The binder covers a largely nonpolar patch on a bacterial alpha/beta hydrolase. The patch is made of helical faces rich in alanine, leucine and methionine, with loops and several polar or charged side chains around the edge. The binder is a 65-residue miniprotein that presents two helices to this surface.

Target sequence: MADTEPFVRDDVRQLLDLLAANPSPPLADVTPDEARAAYLALGMLTEAPARDLAVIRDLACPGPAGDIPLRLYDPRENREPGPLVMFFHGGGFVIGDLESHHAFCTELSHGLDLPVIAVHYRRAPEAPYPAAPDDCEAAARWAAGSPEALGRSVTGLVTCGDSAGGNLSIVVAQALSSTPAAVPVIVQAPIYPDAGPPRGTMSHGAFGEGFFLTARSIDYFDACYAGDLQSSRRYPSLHRDLAASPPTVLTTASLDPIRDPGRDYAAQLIRNGVEVTYLEARGNVHGYINMRKAVPSSQGDVDALIGAIRAAVERHS

Starting binder sequence: MSKEERERKRLERIAIYAGIIKESVEIILERREKGQRSKKVEDALLYEIKLKAKLIKKDLEALLA

Predicted starting complex, target first:
Amino acid sequence: MADTEPFVRDDVRQLLDLLAANPSPPLADVTPDEARAAYLALGMLTEAPARDLAVIRDLACPGPAGDIPLRLYDPRENREPGPLVMFFHGGGFVIGDLESHHAFCTELSHGLDLPVIAVHYRRAPEAPYPAAPDDCEAAARWAAGSPEALGRSVTGLVTCGDSAGGNLSIVVAQALSSTPAAVPVIVQAPIYPDAGPPRGTMSHGAFGEGFFLTARSIDYFDACYAGDLQSSRRYPSLHRDLAASPPTVLTTASLDPIRDPGRDYAAQLIRNGVEVTYLEARGNVHGYINMRKAVPSSQGDVDALIGAIRAAVERHS
Amino acid sequence: MSKEERERKRLERIAIYAGIIKESVEIILERREKGQRSKKVEDALLYEIKLKAKLIKKDLEALLA
Repeated sequence: MADTEPFVRDDVRQLLDLLAANPSPPLADVTPDEARAAYLALGMLTEAPARDLAVIRDLACPGPAGDIPLRLYDPRENREPGPLVMFFHGGGFVIGDLESHHAFCTELSHGLDLPVIAVHYRRAPEAPYPAAPDDCEAAARWAAGSPEALGRSVTGLVTCGDSAGGNLSIVVAQALSSTPAAVPVIVQAPIYPDAGPPRGTMSHGAFGEGFFLTARSIDYFDACYAGDLQSSRRYPSLHRDLAASPPTVLTTASLDPIRDPGRDYAAQLIRNGVEVTYLEARGNVHGYINMRKAVPSSQGDVDALIGAIRAAVERHS
Repeated sequence: MSKEERERKRLERIAIYAGIIKESVEIILERREKGQRSKKVEDALLYEIKLKAKLIKKDLEALLA
């Protein structure tokens, strides 16, 4: 095959040029809190404004190491029993918080017309693997029980998240399939997930530099998280019972070093008889759900993934 | 890279940094006006402003040398 340039959208090219002209310090050269502040500032500069919703409320649930902060989003003050979305933010298990993904959570809740719980799980390096999946699982089990503090009657869960949060959305669904909660996961919706080991894949080689998420950043995140590389709780594509996976809406970005493990995971699910809706944001980069101001064409990708999730929920409610 | 090319790059970076500072301030002020202020968000944007101001100074020092 001839060496051809990958397709890059005009607005994506403009973002990439800006980032190249304004390089950030390597993540290893700053503290985790400095990296978290920089990531939040980047999101504020690149992302669309949050939507107004009837409910945006902070709360907490019990967790294995203490209370887990949560944020509830709902376009409706009151509603009938129905599905609940558990949202796990991205950021390589190290960065990200309730604020960094706030605008996307409002978009998701609005577009689905469903309650969304965003989970502020413990992060590495202060709390390495398995702290994040343990917190996310605890929050999902708590919410599945329709607790009074939630104020919602939950009939099923949707797990959703981007990047590392996409990993967690799959890992939580696998845990709840093995040991059931009060209600099942009816849809899993991983967004450009960290689904399997990226080293040695074509996408890791092709897009590990110059396309926002870098191989260097991946190495930093992996070192902080210190996950068990042989466990499905680190890499859910390694799970031995993929046939038990819920209906899946999986999205990738074409210019993403972790694209190919996501593609491979989607193919594995299909071969195991799982209902899969697969969307690839052609000409876009990792992280695009938080970049709708800087990369306006990302609104189309966000609309498509929300539409696919809505359809899957309707089929499986 | 020639001296002229290096100086052009420094000037282009300064323009980018100044734009980021301006937009960061605008976001802080807009959120305050709308009753949406958050200390965590403001601190993150102020940190970004501080960082870009240091980078502008570095490029100016090189240009004035």

All structures and binding outcomes here come from prediction, and none is measured. Each round makes substitutions in the binder and compares the result with the parent, the best design up to that point.

## Round 1

With I20→V, K40→Y, L45→W and Y47→R, computed binding goes down sharply. In the parent, binder I20 grazes target N22 and L45. On the binder's second helix, K40 lies against target L40 and forms a salt bridge with D97, while L45 and Y47 rest on target A41 and E34, respectively. The variant cannot be placed reliably, and the loss cannot be assigned to any one substitution.

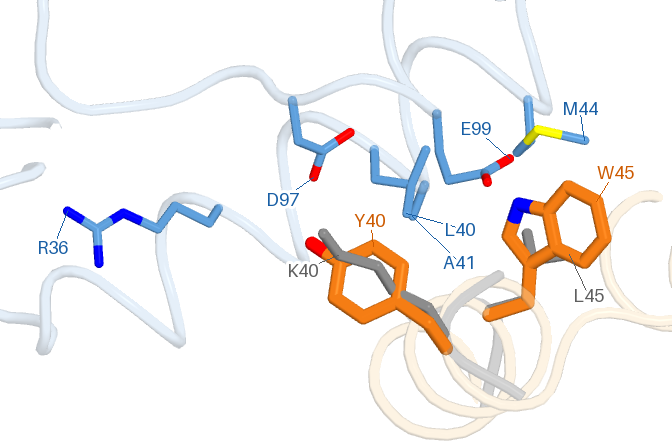
K40→Y and L45→W, overlaid on the parent's pose near target L40, A41 and D97, with old side chains gray, new ones orange and target residues blue. The close-ups each come from a single predicted structure, whose polar contacts are dashed; the text goes by what most predictions agree on, which may be fewer bonds.

## Round 2

A44→L is predicted to weaken binding greatly. The parent's alanine, on the second helix, sits against target A37 and L40, and with leucine there the model finds no dependable pose. The helices probably approach too closely here to admit more than a methyl group.

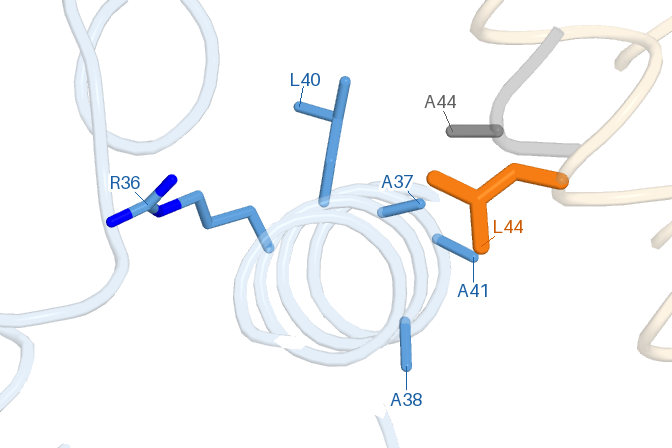
A44→L beside target A37, L40 and A41.

## Round 3

I27→Y is predicted to destabilize the complex severely. On the first helix, isoleucine touches both target M44 and L45, whereas tyrosine reaches only M44. Binder R31 also loses M44, although binder L45 picks up target L45. A compact, branched side chain seems to fit these two greasy residues better than a flat ring does.

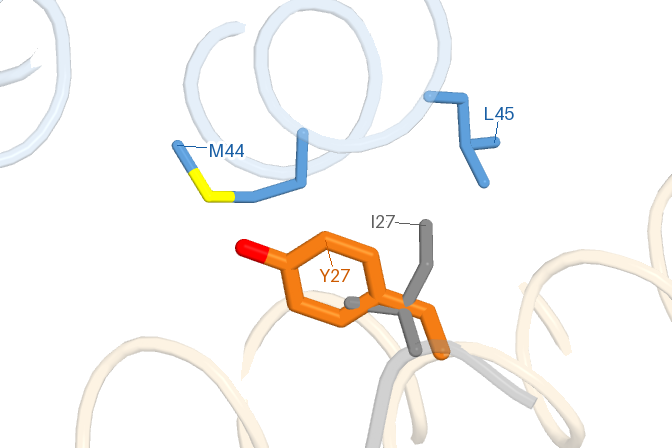
I27→Y beside target M44 and L45.

## Round 4

E48→Y is predicted to strengthen binding. Glutamate at this second-helix position touches only target A41, while tyrosine spreads over A38, A41 and L45. Binder L51 also gains target P25, and binder K40 adds packing against D97. The likely benefit is that a broad ring replaces a charge over a nonpolar surface. This variant becomes the parent.

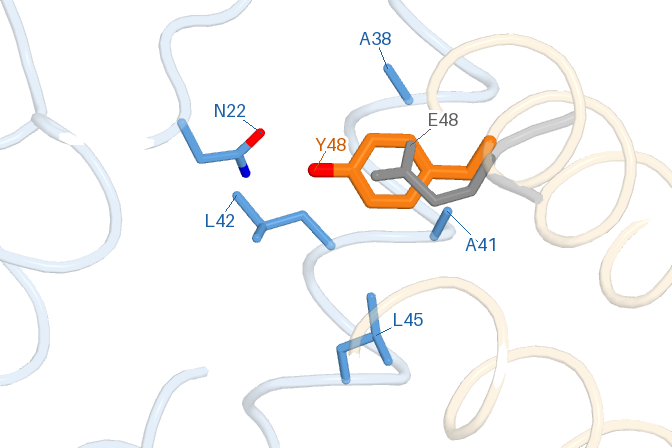
E48→Y beside target A38, A41 and L45.

## Round 5

The variant with R13→V, S24→V, Y47→W and Y48→M is far less likely to bind, by the model. Binder position 13 still only skims target A21, V24 sits more snugly on target L45 than serine does, and W47 keeps the tyrosine's contacts with target E34 and A37. M48 retains target A41 but gives up A38 and L45. That reduced coverage is a plausible cause, though it is not isolated.

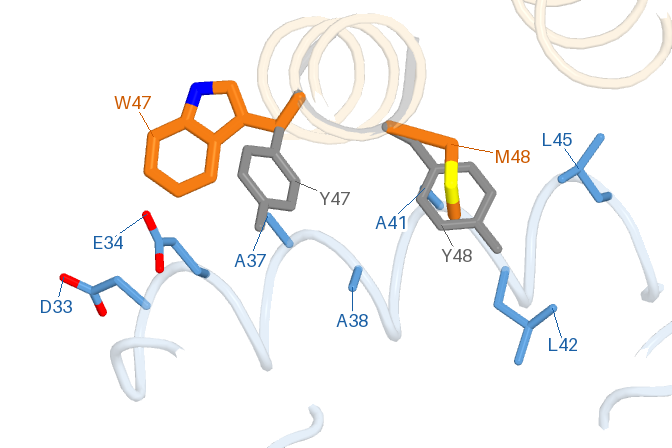
Y47→W and Y48→M beside target E34, A37, A38, A41 and L45.

## Round 6

R13→E, I20→R, L51→F and K52→N together send computed binding steeply down. In the parent, binder R13 and I20 are at the fringe of the contact, L51 rests on target P25, and K52 hydrogen-bonds to target N22. The variant has no trustworthy pose, so contacts cannot show which change is responsible.

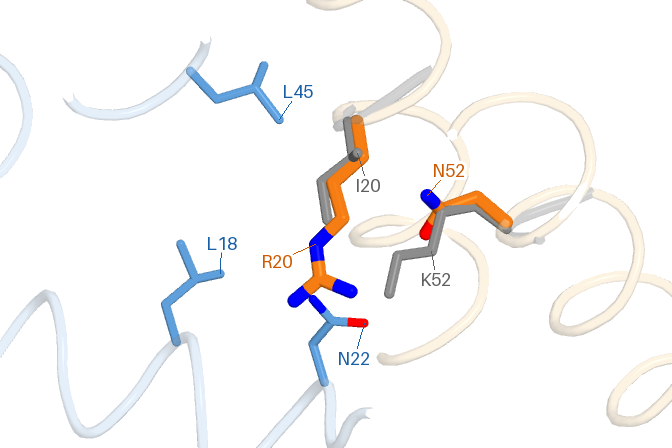
I20→R and K52→N, overlaid on the parent's pose near target L18, N22 and L45.

## Round 7

Y17→E, I27→N, Y47→F and Y48→V are jointly predicted to weaken binding. Binder E17 adds a hydrogen bond to target N22, and F47 stays on target E34 and A37. Binder N27 trades packing on target M44 and L45 for a hydrogen bond to the M44 backbone, while V48 reaches only target A41. Binder E23 loses target L45 and its salt bridge to K293, and binder R31 loses M44. The new hydrogen bonds apparently do not repay these losses.

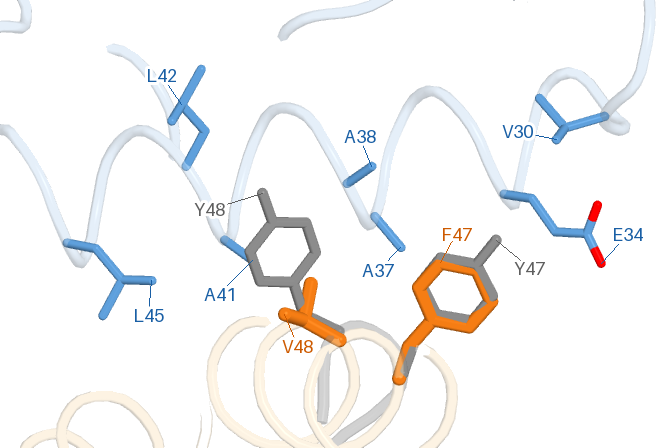
Y47→F and Y48→V beside target E34, A37, A38, A41 and L45.

## Round 8

With I16→L, K40→Q, V41→I and K52→Q, computed binding goes up. On the first helix, L16 keeps target L18 and exchanges N22 for A21. Binder Q40 replaces the salt bridge to target D97 with a hydrogen bond and lies against L40 and E99. Binder I41 holds target M44 but leaves E99, and Q52 preserves the hydrogen bond to target N22.

Elsewhere, binder Y17 gains a hydrogen bond to the target A21 backbone and Y48 gains one to N22. Binder Y48 loses target A38, and R31 loses M44. The richer polar network may explain the gain, but the credit belongs to the set. All four substitutions pass into the new parent.

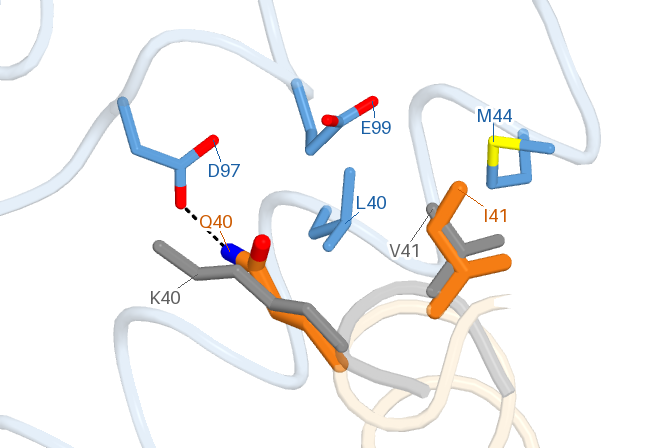
K40→Q and V41→I beside target L40, M44, D97 and E99.

## Round 9

Y48→F leaves computed binding essentially unchanged. Phenylalanine cannot hydrogen-bond to target N22, but it still covers A41 and L45. This suggests that the ring supplies most of the position's value and the hydroxyl little. The parent keeps Y48.

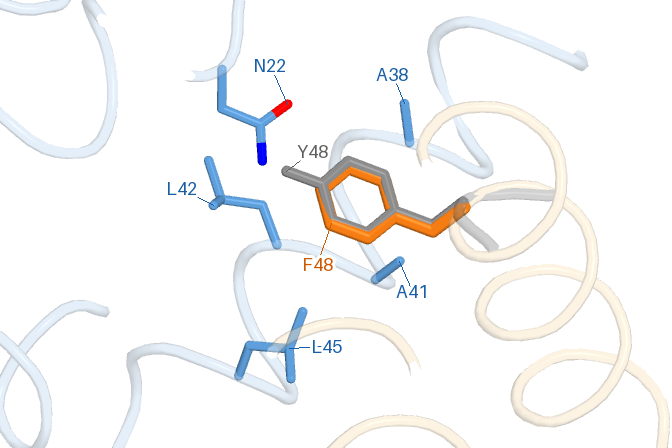
Y48→F beside target N22, A41 and L45.

## Round 10

The combination of I20→L, S24→A, L45→F and Y47→Q is predicted to destabilize the complex greatly. In the parent, binder I20 and S24 only brush the target, binder L45 meets target A41, and Y47 spans target E34, A37 and A38. No reliable pose emerges. Crowding at 45 and loss of the ring at 47 are both possible causes.

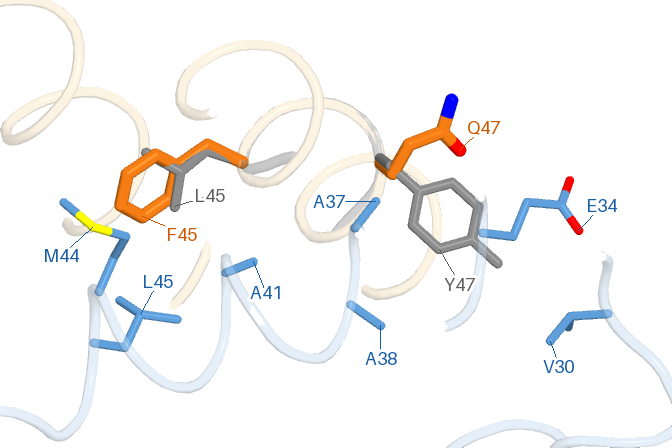
Y47→Q and L45→F, overlaid on the parent's pose near target E34, A37, A38 and A41.

## Round 11

A binder carrying L16→I, I41→V, Y48→F and Q52→Y is less likely to bind, by the model. Binder I16 and V41 return to their earlier contacts, and F48 covers target A38, A41, L42 and L45. Y52 finds no lasting partner, so neither 48 nor 52 now hydrogen-bonds to target N22. Binder R31 and A44 gain target M44 and A41, respectively, but Y17 loses its bond to the A21 backbone and L51 leaves P25. Since Y48→F alone is neutral, the cost probably involves the other substitutions.

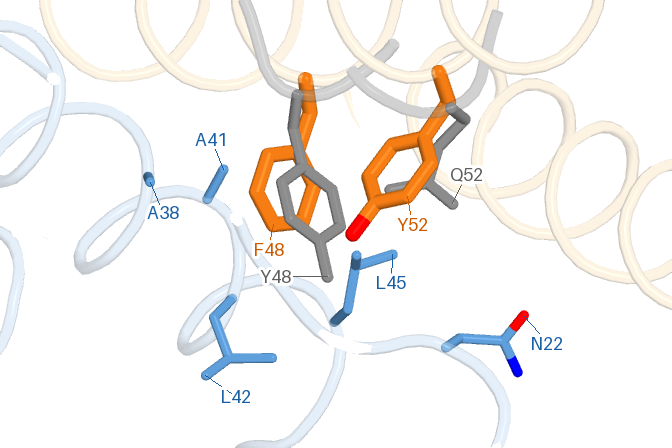
Y48→F and Q52→Y beside target N22, A38, A41, L42 and L45.

## Round 12

Y47→D is predicted to weaken binding drastically. Tyrosine lies across target E34, A37 and A38, whereas aspartate makes no persistent contact. Binder L16, Q40 and L51 also lose target A21, E99 and P25, respectively. Besides removing the ring, the substitution puts a negative charge near target E34, which may repel it.

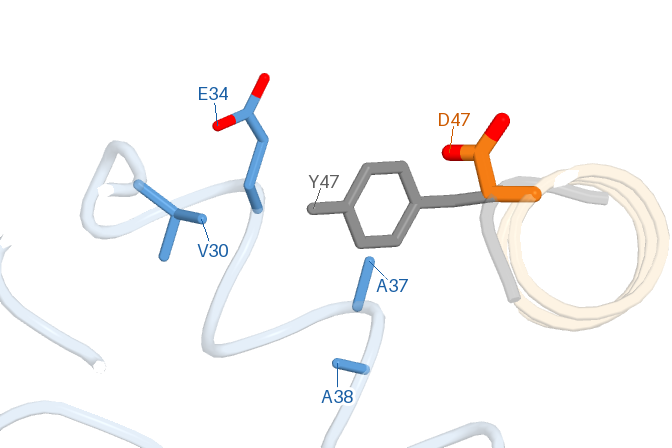
Y47→D beside target E34, A37 and A38.

## Round 13

Y47→A brings computed binding down. Alanine is too short to stay in touch with the target, and binder L51 again leaves target P25. The drop is smaller than with aspartate, consistent with one penalty for lost packing and another for the charge.

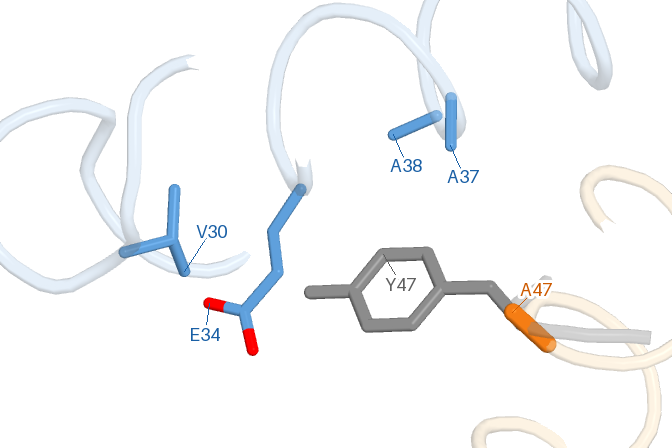
Y47→A beside target E34, A37 and A38.

## Round 14

S24→Y, A44→I, L45→F and Y47→F make the design much less likely to bind, by the model. The variant lacks a credible pose, leaving nothing to compare with the parent's packing along target E34 to A41. Enlarging binder A44 is a reasonable suspect given round 2, but positions 24 and 45 also gain bulk.

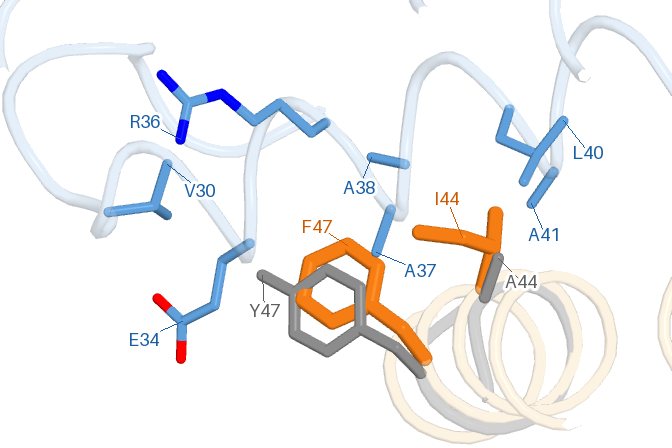
Y47→F and A44→I, overlaid on the parent's pose near target E34, A37, A38 and L40.

## Round 15

Y47→Q is predicted to destabilize the complex. Glutamine only grazes target A37 and leaves E34 and A38 uncovered. A longer, neutral polar side chain appears unable to replace the ring's broad face.

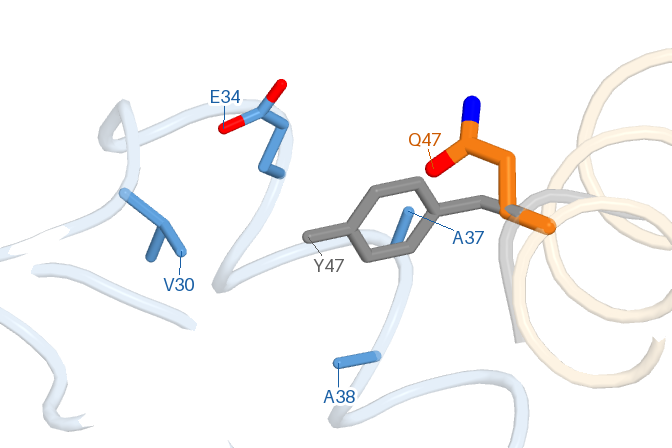
Y47→Q beside target E34, A37 and A38.

## Round 16

With A44→Y, computed binding goes down by a wide margin. The binder shifts, and the tyrosine lands on target A38 and A41 instead of A37 and L40. Binder Y17 and I20 move onto target L18, and R31 regains M44. However, binder L16 loses target L18 and A21, and Y17 loses its backbone hydrogen bond. Bulk at 44 seems to force the binder out of its preferred position.

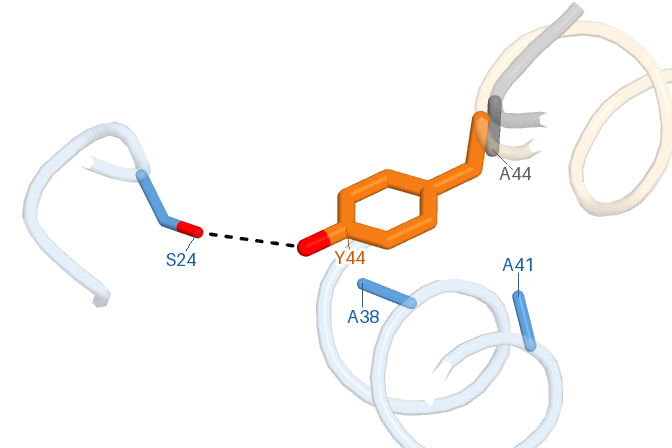
A44→Y, with the parent overlaid on the new pose near target S24, A38 and A41.

## Final design and target preferences

The best design is the round 8 variant, which carries I16→L, K40→Q, V41→I, E48→Y and K52→Q. It is predicted to bind more strongly than the starting binder, and its interface is modelled with confidence.

Final binder sequence: MSKEERERKRLERIALYAGIIKESVEIILERREKGQRSKQIEDALLYYIKLQAKLIKKDLEALLA

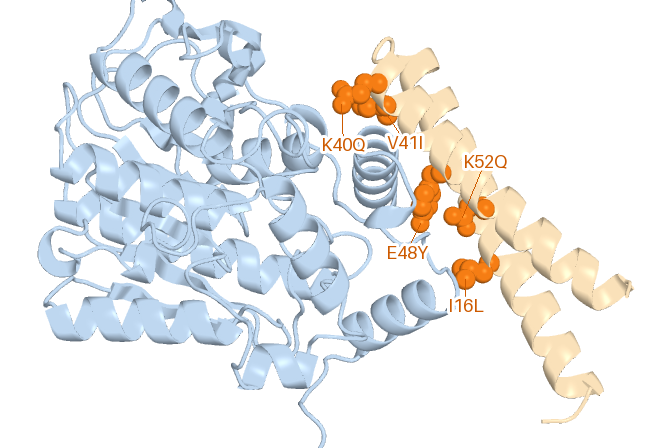
The final complex, with the target pale blue, the binder pale orange and the side chains that differ from the start shown as orange spheres.

The predictions favor close nonpolar packing along the target helix from E34 to L45. On the binder, this means alanine at 44 against target A37 and L40, tyrosine at 47 across E34, A37 and A38, and tyrosine or phenylalanine at 48 over A41 and L45. Isoleucine suits binder position 27, where it meets target M44 and L45.

Around this core, the favored design places L16, I41, L45 and L51 on nonpolar target residues. Its Q40 hydrogen-bonds to target D97, Q52 to N22 and Y17 to the A21 backbone, while E23 pairs with K293. None of these surrounding positions is varied alone, so their individual worth is less certain.

The predictions disfavor bulk at binder position 44, tyrosine at 27, glutamate at 48, and small or polar replacements for the ring at 47, especially aspartate. Aromatic residues at binder position 45 also warrant caution, though they appear only alongside other substitutions.